Questions and answers on a minibinder for CesT

Target, the Tir chaperone family protein CesT: MSTSHDAFRSLVTDYLVGRGKTPSQIEDADDYMLEARGRIVQLRLGREGTMLVSTMVFYNENDDTQVRDTAIAEFNAYHLFAGGYCLHVDERSQSLYVEQELTVSRFDADGLRDHMEDFAVRATNCARWYLKELAASDPGRTTDQLVFA
Binder, the starting design: MYYFDRRLKAKFMAVAQMALDGDGVDEIEKKPKSFRGPDREFFSEFLEGAIKILKSPVPPEEILEELMFLFKALEKEWKKALDDDEKKKKKK

Predicted structure:
Amino acid sequence: MSTSHDAFRSLVTDYLVGRGKTPSQIEDADDYMLEARGRIVQLRLGREGTMLVSTMVFYNENDDTQVRDTAIAEFNAYHLFAGGYCLHVDERSQSLYVEQELTVSRFDADGLRDHMEDFAVRATNCARWYLKELAASDPGRTTDQLVFA
Amino acid sequence: MYYFDRRLKAKFMAVAQMALDGDGVDEIEKKPKSFRGPDREFFSEFLEGAIKILKSPVPPEEILEELMFLFKALEKEWKKALDDDEKKKKKK
């Protein structure tokens, strides 16, 4: 059992206790699915000393859209420099995710709460922006795709 | 939640996000046709349980937890049923 695993789980435990959970309600895991400002946010153990925060902004089993690839390039060109946020496709589900790598030791529970809420707001804005890009490129679009704004 | 098939996880997240967004039960009931593939029957059972949770007096802040508990319970029962069937076939 590594020390970075302990730091991550301790941080997440403190965060969830601050949200009203008792320690017995908190599973010992490397991957948590949490709620922040009405958005489902995944918090996962990353490489040594890091964690990943991510959320799905678009559910799509169809992987062929030039608008998607252009939007990813545009988003990443700005947000990677400005905040380390990355927009990417999960190859297996073909869903679009916003993700950020964080250093665990830089957070306490209150800091993580504030960051989770900021991340959720940024992800919602990304989803709304992406929906506008889709509408502009294909105004008659009718699809089983889901957008999470 | 433990990492499984990413397609199943994405379908869970899609339904759970719709529930959190306050989408009506009618909207969620329509989406099973959008969830195709070999896990369709498992996920159809999940959708039925999710609809029941949304119609119940569960507080909004507890919806995700209830959906996660439901999902884990169904996965456990599904895996156990498959294991039991395999054991019965092997005993002859």
């Amino acid at each position: 059992m590594s020390t970075s695993h302990d730091a991550f789980r301790s941080l997440v435990t403190d965060y969830l206790v601050g949200r009203g959970k008792t320690p017995s309600q908190i599973e010992d895991a490397d991957d948590y699915m949490l709620e922040a400002r009405g958005r489902i946010v995944q918090l996962r153990l990353g490489r040594e000393g890091t964690m990943l925060v991510s959320t799905m902004v678009f559910y799509n089993e169809n992987d062929d859209t030039q608008v998607r690839d252009t939007a990813i390039a545009e988003f990443n060109a700005y947000h990677l420099f400005a905040g380390g946020y990355c927009l990417h496709v999960d190859e297996r589900s073909q869903s679009l995710y916003v993700e950020q790598e964080l250093t665990v030791s830089r957070f306490d529970a209150d800091g993580l709460r504030d960051h989770m809420e900021d991340f959720a707001v940024r992800a919602t804005n990304c989803a709304r922006w992406y929906l506008k890009e889709l509408a502009a490129s294909d105004p008659g679009r009718t699809t089983d795709q889901l957008v999470f704004a | 939640m433990y990492y499984f098939d990413r397609r199943l996880k994405a379908k869970f997240m899609a339904v759970a996000q719709m529930a959190l967004d306050g989408d009506g039960v009618d909207e969620i009931e329509k989406k099973p046709k959008s969830f195709r593939g070999p896990d369709r029957e498992f996920f159809s059972e999940f959708l039925e349980g999710a609809i029941k949770i949304l119609k119940s007096p569960v507080p909004p802040e507890e919806i995700l937890e209830e959906l996660m508990f439901l999902f884990k319970a169904l996965e456990k029962e599904w895996k156990k049923a498959l294991d039991d069937d395999e054991k019965k076939k092997k005993k002859k």

Every structure and every binding outcome discussed here is computed; none has been measured.

1. Problem: How is binding affected by Arg36His, an edit in a loop of the binder?
Solution: It isn't, really; the mutant is predicted to bind about as well as the starting design, which remains the reference. The binder's Arg36 only grazes the target's Glu61, and His36 has no steady contact at all. Lys31 also stops packing on the target's Leu146. Arg36 was probably contributing little, so there was little to lose.

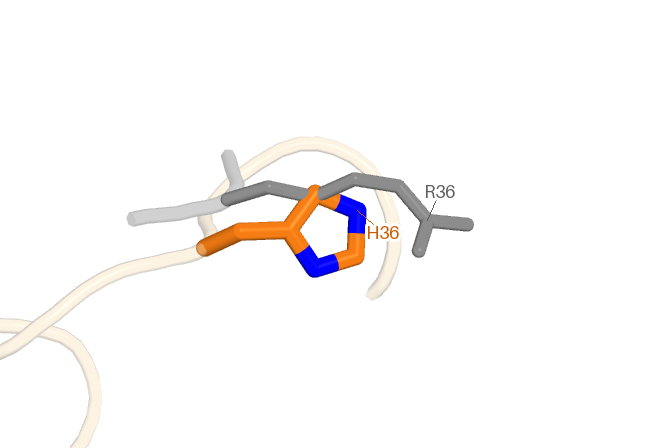
The Arg36His edit, with the old side chain in gray and the new one in orange; no target residue is close enough to be drawn in blue. Here and below, any dashes link polar atoms that lie close in one sampled model; a bond that most other predictions lack is treated as absent in the text.

2. Problem: Say whether Pro60Arg, in helix 4 of the binder, raises binding.
Solution: It does, by prediction, and the mutant becomes the reference. Pro60 has no steady contact with the target. Arg60 forms a salt bridge with the target's Glu35, and elsewhere the binder's Tyr3 now packs on the target's Arg92. A positive side chain facing a negative one is a likely reason for the gain.

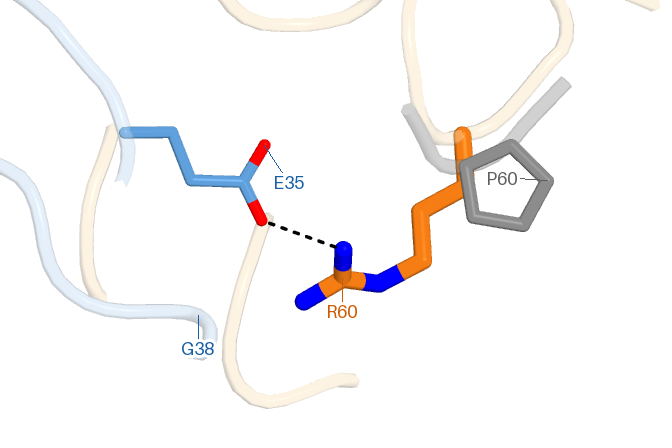
The Pro60Arg edit, drawn with Glu35 and Gly38 of the target.

3. Problem: Would Gly24Thr, in a binder loop, help or hurt the interaction with the target?
Solution: Neither, really; predicted binding stays about level, and the reference is unchanged. Neither Gly24 nor Thr24 makes a steady contact with the target, and no other contact shifts. The position seems to lie outside the working interface, which would explain the indifference.

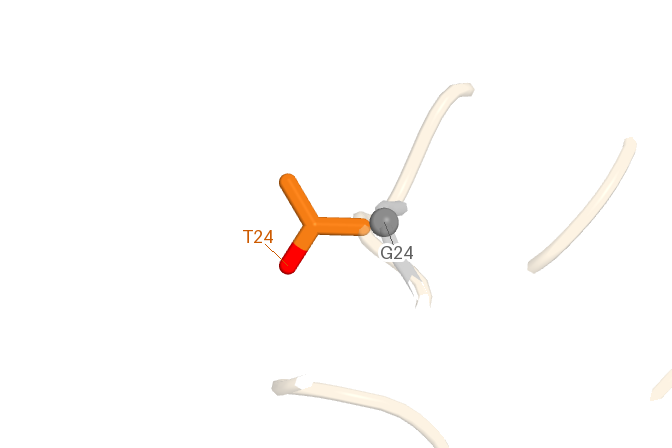
The Gly24Thr edit; no target residue is close enough to be drawn.

4. Problem: How is binding affected by Met13Ala + Lys72Arg, the first edit in helix 1 and the second in helix 4?
Solution: Negatively; the double mutant is predicted to bind worse, so the reference stands. Met13 packs on the target's Met33, Met56 and Tyr97, whereas Ala13 just brushes Ile40 and Met56. Arg72 keeps the salt bridge that Lys72 makes with the target's Glu27. Ala16 gains packing on Ile40, but Arg60 loses its salt bridge with Glu35. The shorter Ala side chain probably fills the greasy patch less well, though the edits are not tested apart here.

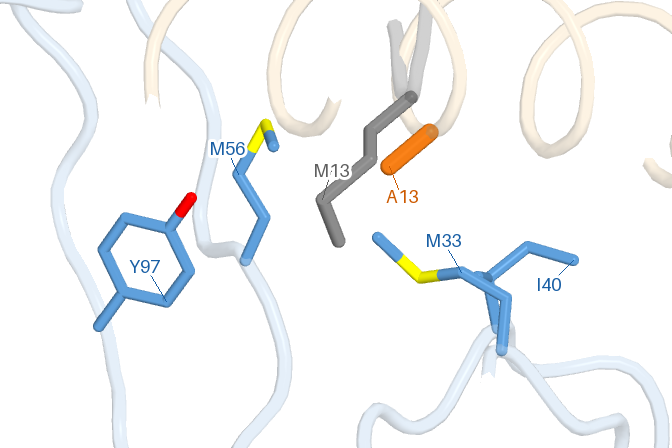
The Met13Ala edit, drawn with Met33, Ile40, Met56 and Tyr97 of the target.

5. Problem: Say whether Lys9Asn, in helix 1, raises binding.
Solution: It doesn't; predicted binding is flat, and the reference stays. This may surprise you, because Lys9 has a salt bridge with the target's Asp31 and packs on Met33, while Asn9 has only light touches with Met33, Gln42 and Tyr97. In partial exchange, the binder's Met13 now packs on Ile40 too. Perhaps that offsets the loss, but the contacts don't settle it.

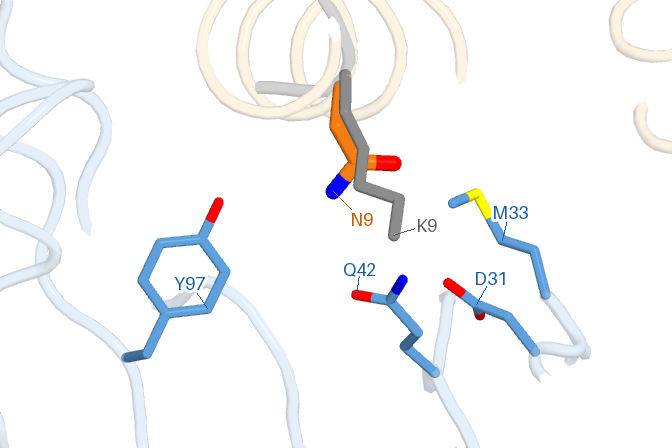
The Lys9Asn edit, drawn with Asp31, Met33, Gln42 and Tyr97 of the target.

6. Problem: Would Phe35Leu + Lys72Ile, one edit in a loop and one in helix 4, help or hurt the interaction with the target?
Solution: Hurt, according to the prediction; the reference is kept. Phe35 packs on the target's Tyr59, but Leu35 merely skims Glu61. Lys72 has its salt bridge with Glu27, and Ile72 touches nothing steadily. Lys11 gains a salt bridge with Glu61, while Tyr3 loses its packing on Arg92 and Arg60 its salt bridge with Glu35. Leu lacks the aromatic ring and Ile lacks the charge, so either edit could be to blame; the pair cannot say which.

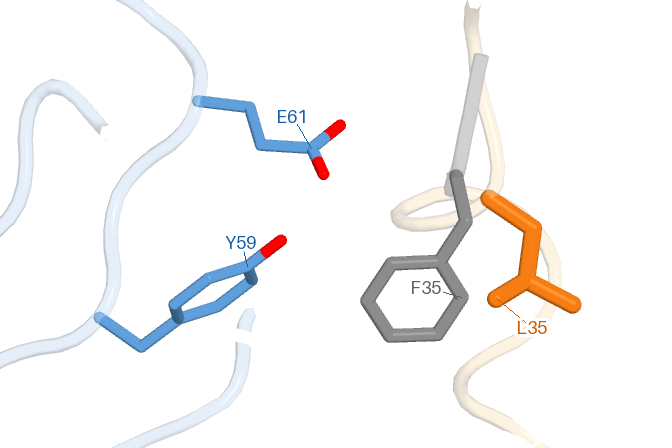
The Phe35Leu edit, drawn with Tyr59 and Glu61 of the target.

7. Problem: How is binding affected by Ala14Val + Trp78Tyr, the first edit in helix 1 and the second in helix 4?
Solution: Positively; the double mutant is predicted to bind better and becomes the reference. Ala14 lightly touches the target's Met56, Tyr59, Leu146 and Phe148. Val14 packs properly on Tyr59 and Phe148, and Met13 gains packing on Ile40. Residue 78 has no steady contact before or after. Val's larger nonpolar side chain plausibly suits this aromatic pair, but the share due to each edit is unknown.

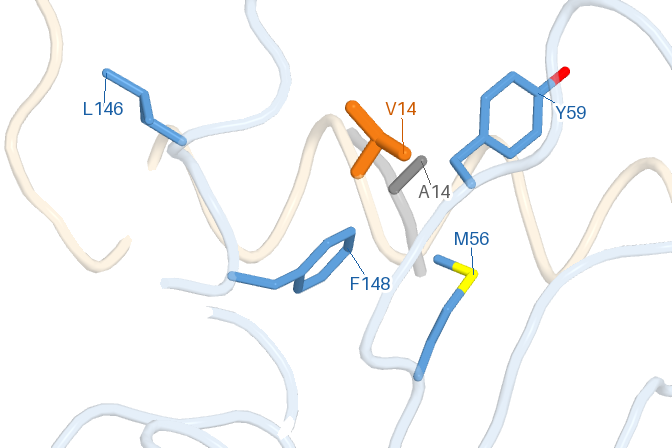
The Ala14Val edit, drawn with Met56, Tyr59, Leu146 and Phe148 of the target.

8. Problem: Say whether Arg6Ser + Arg40Glu, in helix 1 and helix 3, raises binding.
Solution: It does, by prediction, and both edits are carried into the reference. Arg6 has a salt bridge with the target's Asp90 and packs on Arg92. Ser6 keeps hold of Asp90 through a hydrogen bond, and the neighboring Asp5 now forms a salt bridge with Arg92, although Tyr3 loses its packing there. Residue 40 touches nothing steadily in either form. Removing a positive charge beside the target's Arg92 may ease repulsion, but the two edits are not separated.

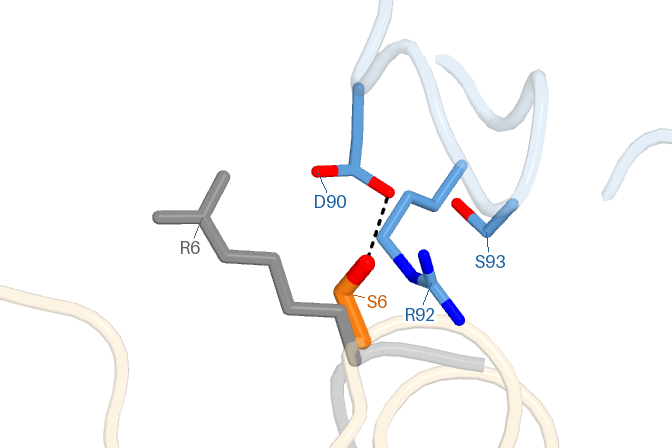
The Arg6Ser edit, drawn with Asp90, Arg92 and Ser93 of the target.

9. Problem: Would Val14Ser + Asp21Val, both in helix 1, help or hurt the interaction with the target?
Solution: Hurt, and badly, in the prediction; the reference stays. Val14 packs on the target's Tyr59 and Phe148, while Ser14 keeps only Tyr59. Asp21 barely meets Gly38 and Val147, and Val21 packs on Val147. Leu64 gains packing on Glu35, but Arg60 loses its salt bridge with that same residue. A small polar Ser is probably a poorer partner for Phe148, though the drop belongs to the pair.

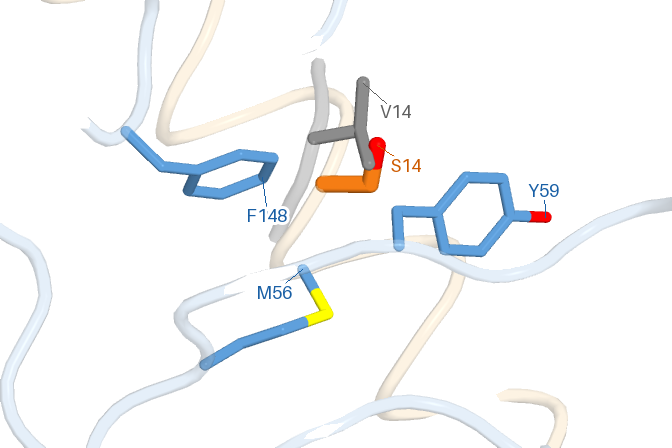
The Val14Ser edit, drawn with Met56, Tyr59 and Phe148 of the target.

10. Problem: How is binding affected by Leu20Gln + Asp21Thr, neighbors in helix 1?
Solution: Negatively, with a large predicted drop; the reference is unchanged. Leu20 packs on the target's Glu35 and Ile40, and Gln20 on Gly38 and Ile40. Thr21 loses the faint touches of Asp21. Val14 gains Leu146 and Ala16 gains Ile40, yet Gln17 stops packing on Ile40 and Val147, and Met18 also leaves Val147. Polar Gln is likely a weaker match for Ile40 than Leu, but the edits came together.

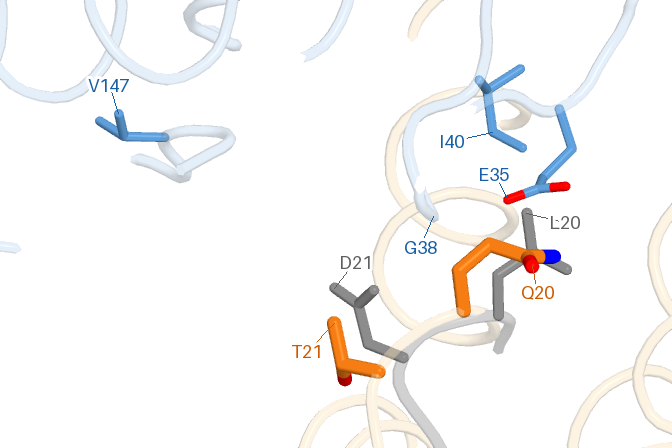
The Leu20Gln and Asp21Thr edits, drawn with Glu35, Gly38, Ile40 and Val147 of the target.

11. Problem: Say whether Met1Phe + Ala16Tyr, at the binder's start and in helix 1, raises binding.
Solution: It doesn't; it lowers predicted binding severely, and the reference stands. Residue 1 has no steady contact in either form. Ala16 only brushes the target's Ile40, whereas Tyr16 packs on Met33 and Ile40, and Leu20 gains Arg39. Meanwhile Asp5 loses its salt bridge with Arg92, Arg7 moves away from Arg92, and Phe12 no longer packs on Met33. Tyr may simply be too bulky here, although the pair leaves that open.

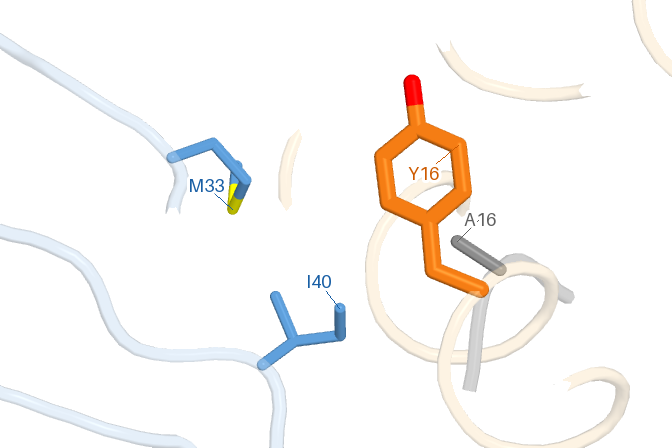
The Ala16Tyr edit, drawn with Met33 and Ile40 of the target.

12. Problem: Would Asp5Leu, in the loop before helix 1, help or hurt the interaction with the target?
Solution: Hurt, with a large predicted loss; the reference is kept. Asp5 holds a salt bridge with the target's Arg92, and Leu5 has no steady contact. Ser6 loses its hydrogen bond to Asp90, and Arg7 its packing on Arg92. Tyr3 and Ser6 now pack on Arg92, and Lys31 gains a salt bridge with Asp144, without rescuing the mutant. Leu has no charge to offer Arg92, which likely explains much of the drop.

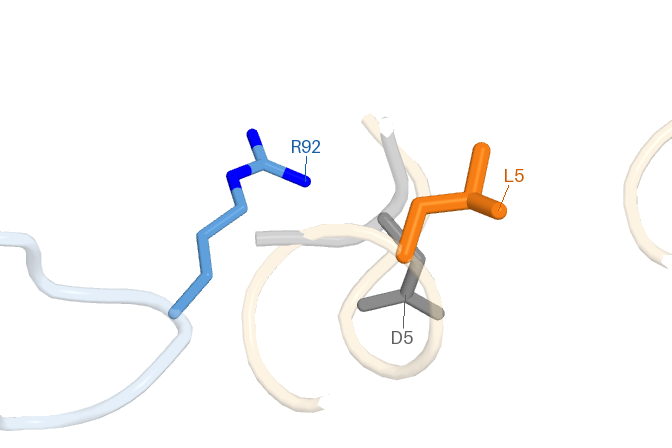
The Asp5Leu edit, drawn with Arg92 of the target.

13. Problem: How is binding affected by Lys11Leu + Arg60Lys, in helix 1 and helix 4?
Solution: Negatively, by prediction; the reference stays. Lys11 packs on the target's Tyr59, and Leu11 does not. Arg60 has its salt bridge with Glu35, and Lys60, despite the same charge, makes no steady contact. Val14 gains Met56 and Leu146, and Tyr3 gains Arg92, but Asp5 loses its salt bridge with Arg92, Ala10 leaves Tyr59 and Gln17 leaves Val147. Positive charge alone may not be enough at position 60; the pairing keeps this uncertain.

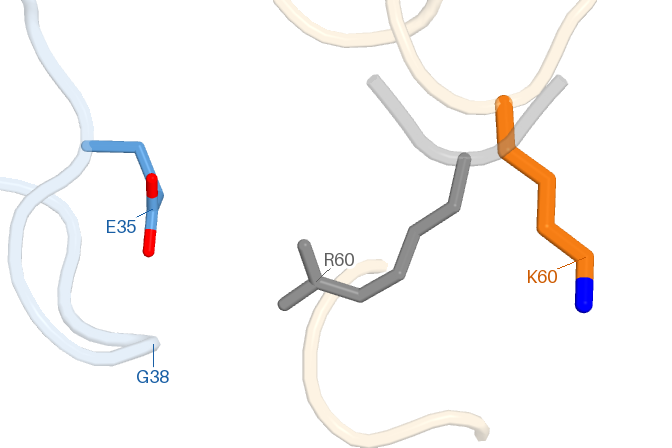
The Arg60Lys edit, drawn with Glu35 and Gly38 of the target.

14. Problem: Say whether Asp21Ser, in helix 1, raises binding.
Solution: It doesn't; it lowers it in the prediction, and the reference remains. Asp21 has only faint touches with the target's Gly38 and Val147, and Ser21 has none that last. The changes nearby are larger: Gln17 loses its hydrogen bond to the backbone of Gly38 and its packing on Val147. Lys11 trades its packing on Tyr59 for a hydrogen bond to it and a salt bridge with Glu61, and Ala16 packs on Ile40. The contacts don't show why so small an edit reaches so far.

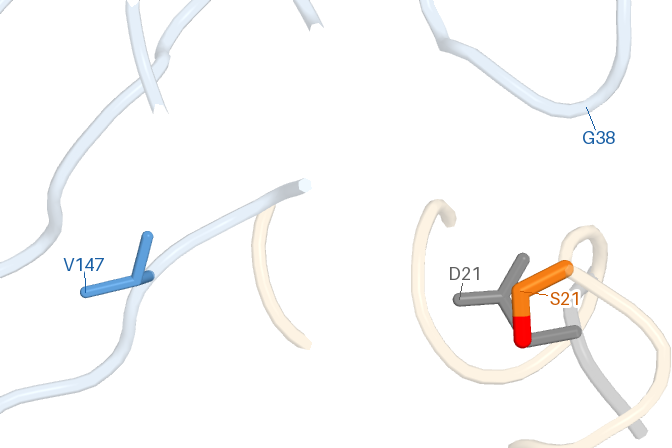
The Asp21Ser edit, drawn with Gly38 and Val147 of the target.

15. Problem: Would Ser34Lys, in a binder loop, help or hurt the interaction with the target?
Solution: Help, by prediction, and the mutant becomes the reference. Neither Ser34 nor Lys34 has a steady contact with the target. The gain shows next door: Lys33 makes a hydrogen bond to Tyr59 through its own backbone, and its side chain makes another to the backbone of Glu61 while packing on that residue. An added positive charge near Glu61 might help, but the contacts don't prove it.

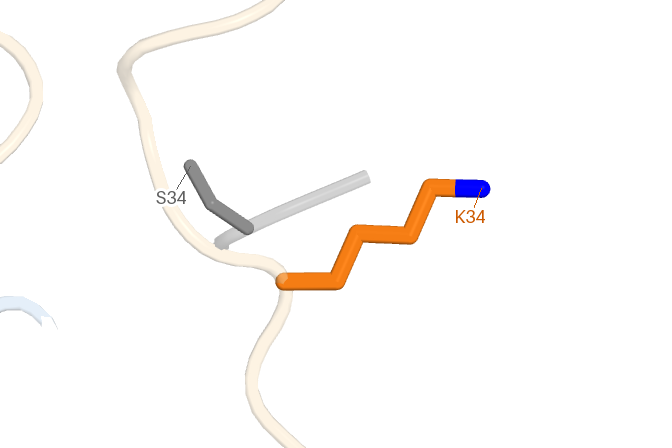
The Ser34Lys edit, with the old binder laid onto the new pose; no target residue is close enough to be drawn.

16. Problem: How is binding affected by Leu20Val, in helix 1?
Solution: Negatively; the mutant is predicted to bind worse, and the reference is unchanged. Leu20 packs on the target's Glu35 and Ile40, while Val20 keeps only Ile40. Lys33 also loses both hydrogen bonds and its packing on Glu61. Val is still nonpolar but smaller, so it probably covers less of the target.

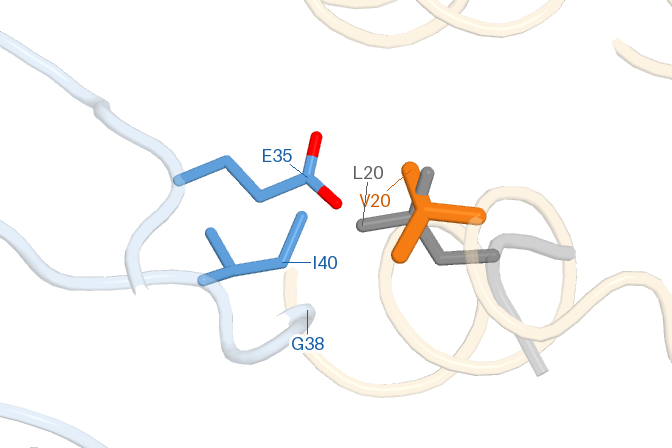
The Leu20Val edit, drawn with Glu35, Gly38 and Ile40 of the target.

The best design overall is the Ser34Lys mutant, which also carries Pro60Arg, Ala14Val, Trp78Tyr, Arg6Ser and Arg40Glu. It is predicted to bind far better than the starting design: MYYFDSRLKAKFMVVAQMALDGDGVDEIEKKPKKFRGPDEEFFSEFLEGAIKILKSPVPREEILEELMFLFKALEKEYKKALDDDEKKKKKK

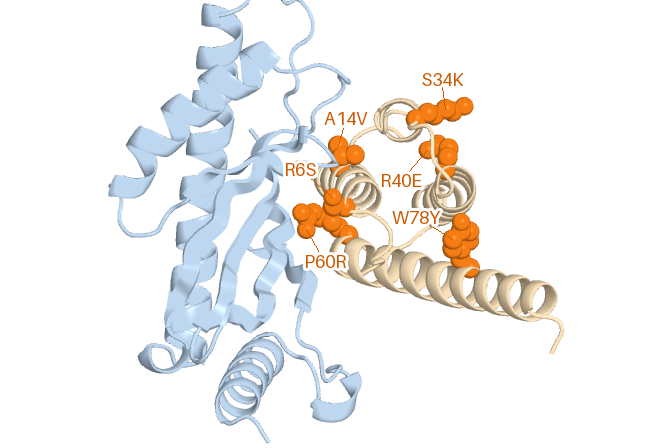
The whole final complex, with the target in pale blue, the binder in pale orange, and the side chains that differ from the start as orange spheres.

What this target wants from a binder

The predictions favor a helix 1 with a nonpolar face. Position 20 wants Leu: Val alone is worse, and Gln fares badly alongside another edit. Position 14 seems to want Val, facing the target's Tyr59 and Phe148, and position 13 a long Met over Met33 and Met56, though both lessons rest on paired edits. Position 16 probably needs to stay small.

Around this face, charges should match. Asp5 for the target's Arg92 is the clearest case, since Leu there is costly by itself. Ser6 suits Asp90, Arg60 suits Glu35, and a positive residue at 72 suits Glu27, the last supported only by paired edits. Asp21 is worth keeping, even though its contacts don't say why. Gln17, Leu64, Glu65 and Met68 also touch the target in the final model, but no edit tests them.

What to avoid, then, is a polar or shortened side chain on the nonpolar face, a bulky one at position 16, and the loss of a charge that has a partner. Not every contact matters equally, however: Lys9Asn gives up a salt bridge at no predicted cost. And a residue that never touches the target, such as Lys34, can still go with a better prediction.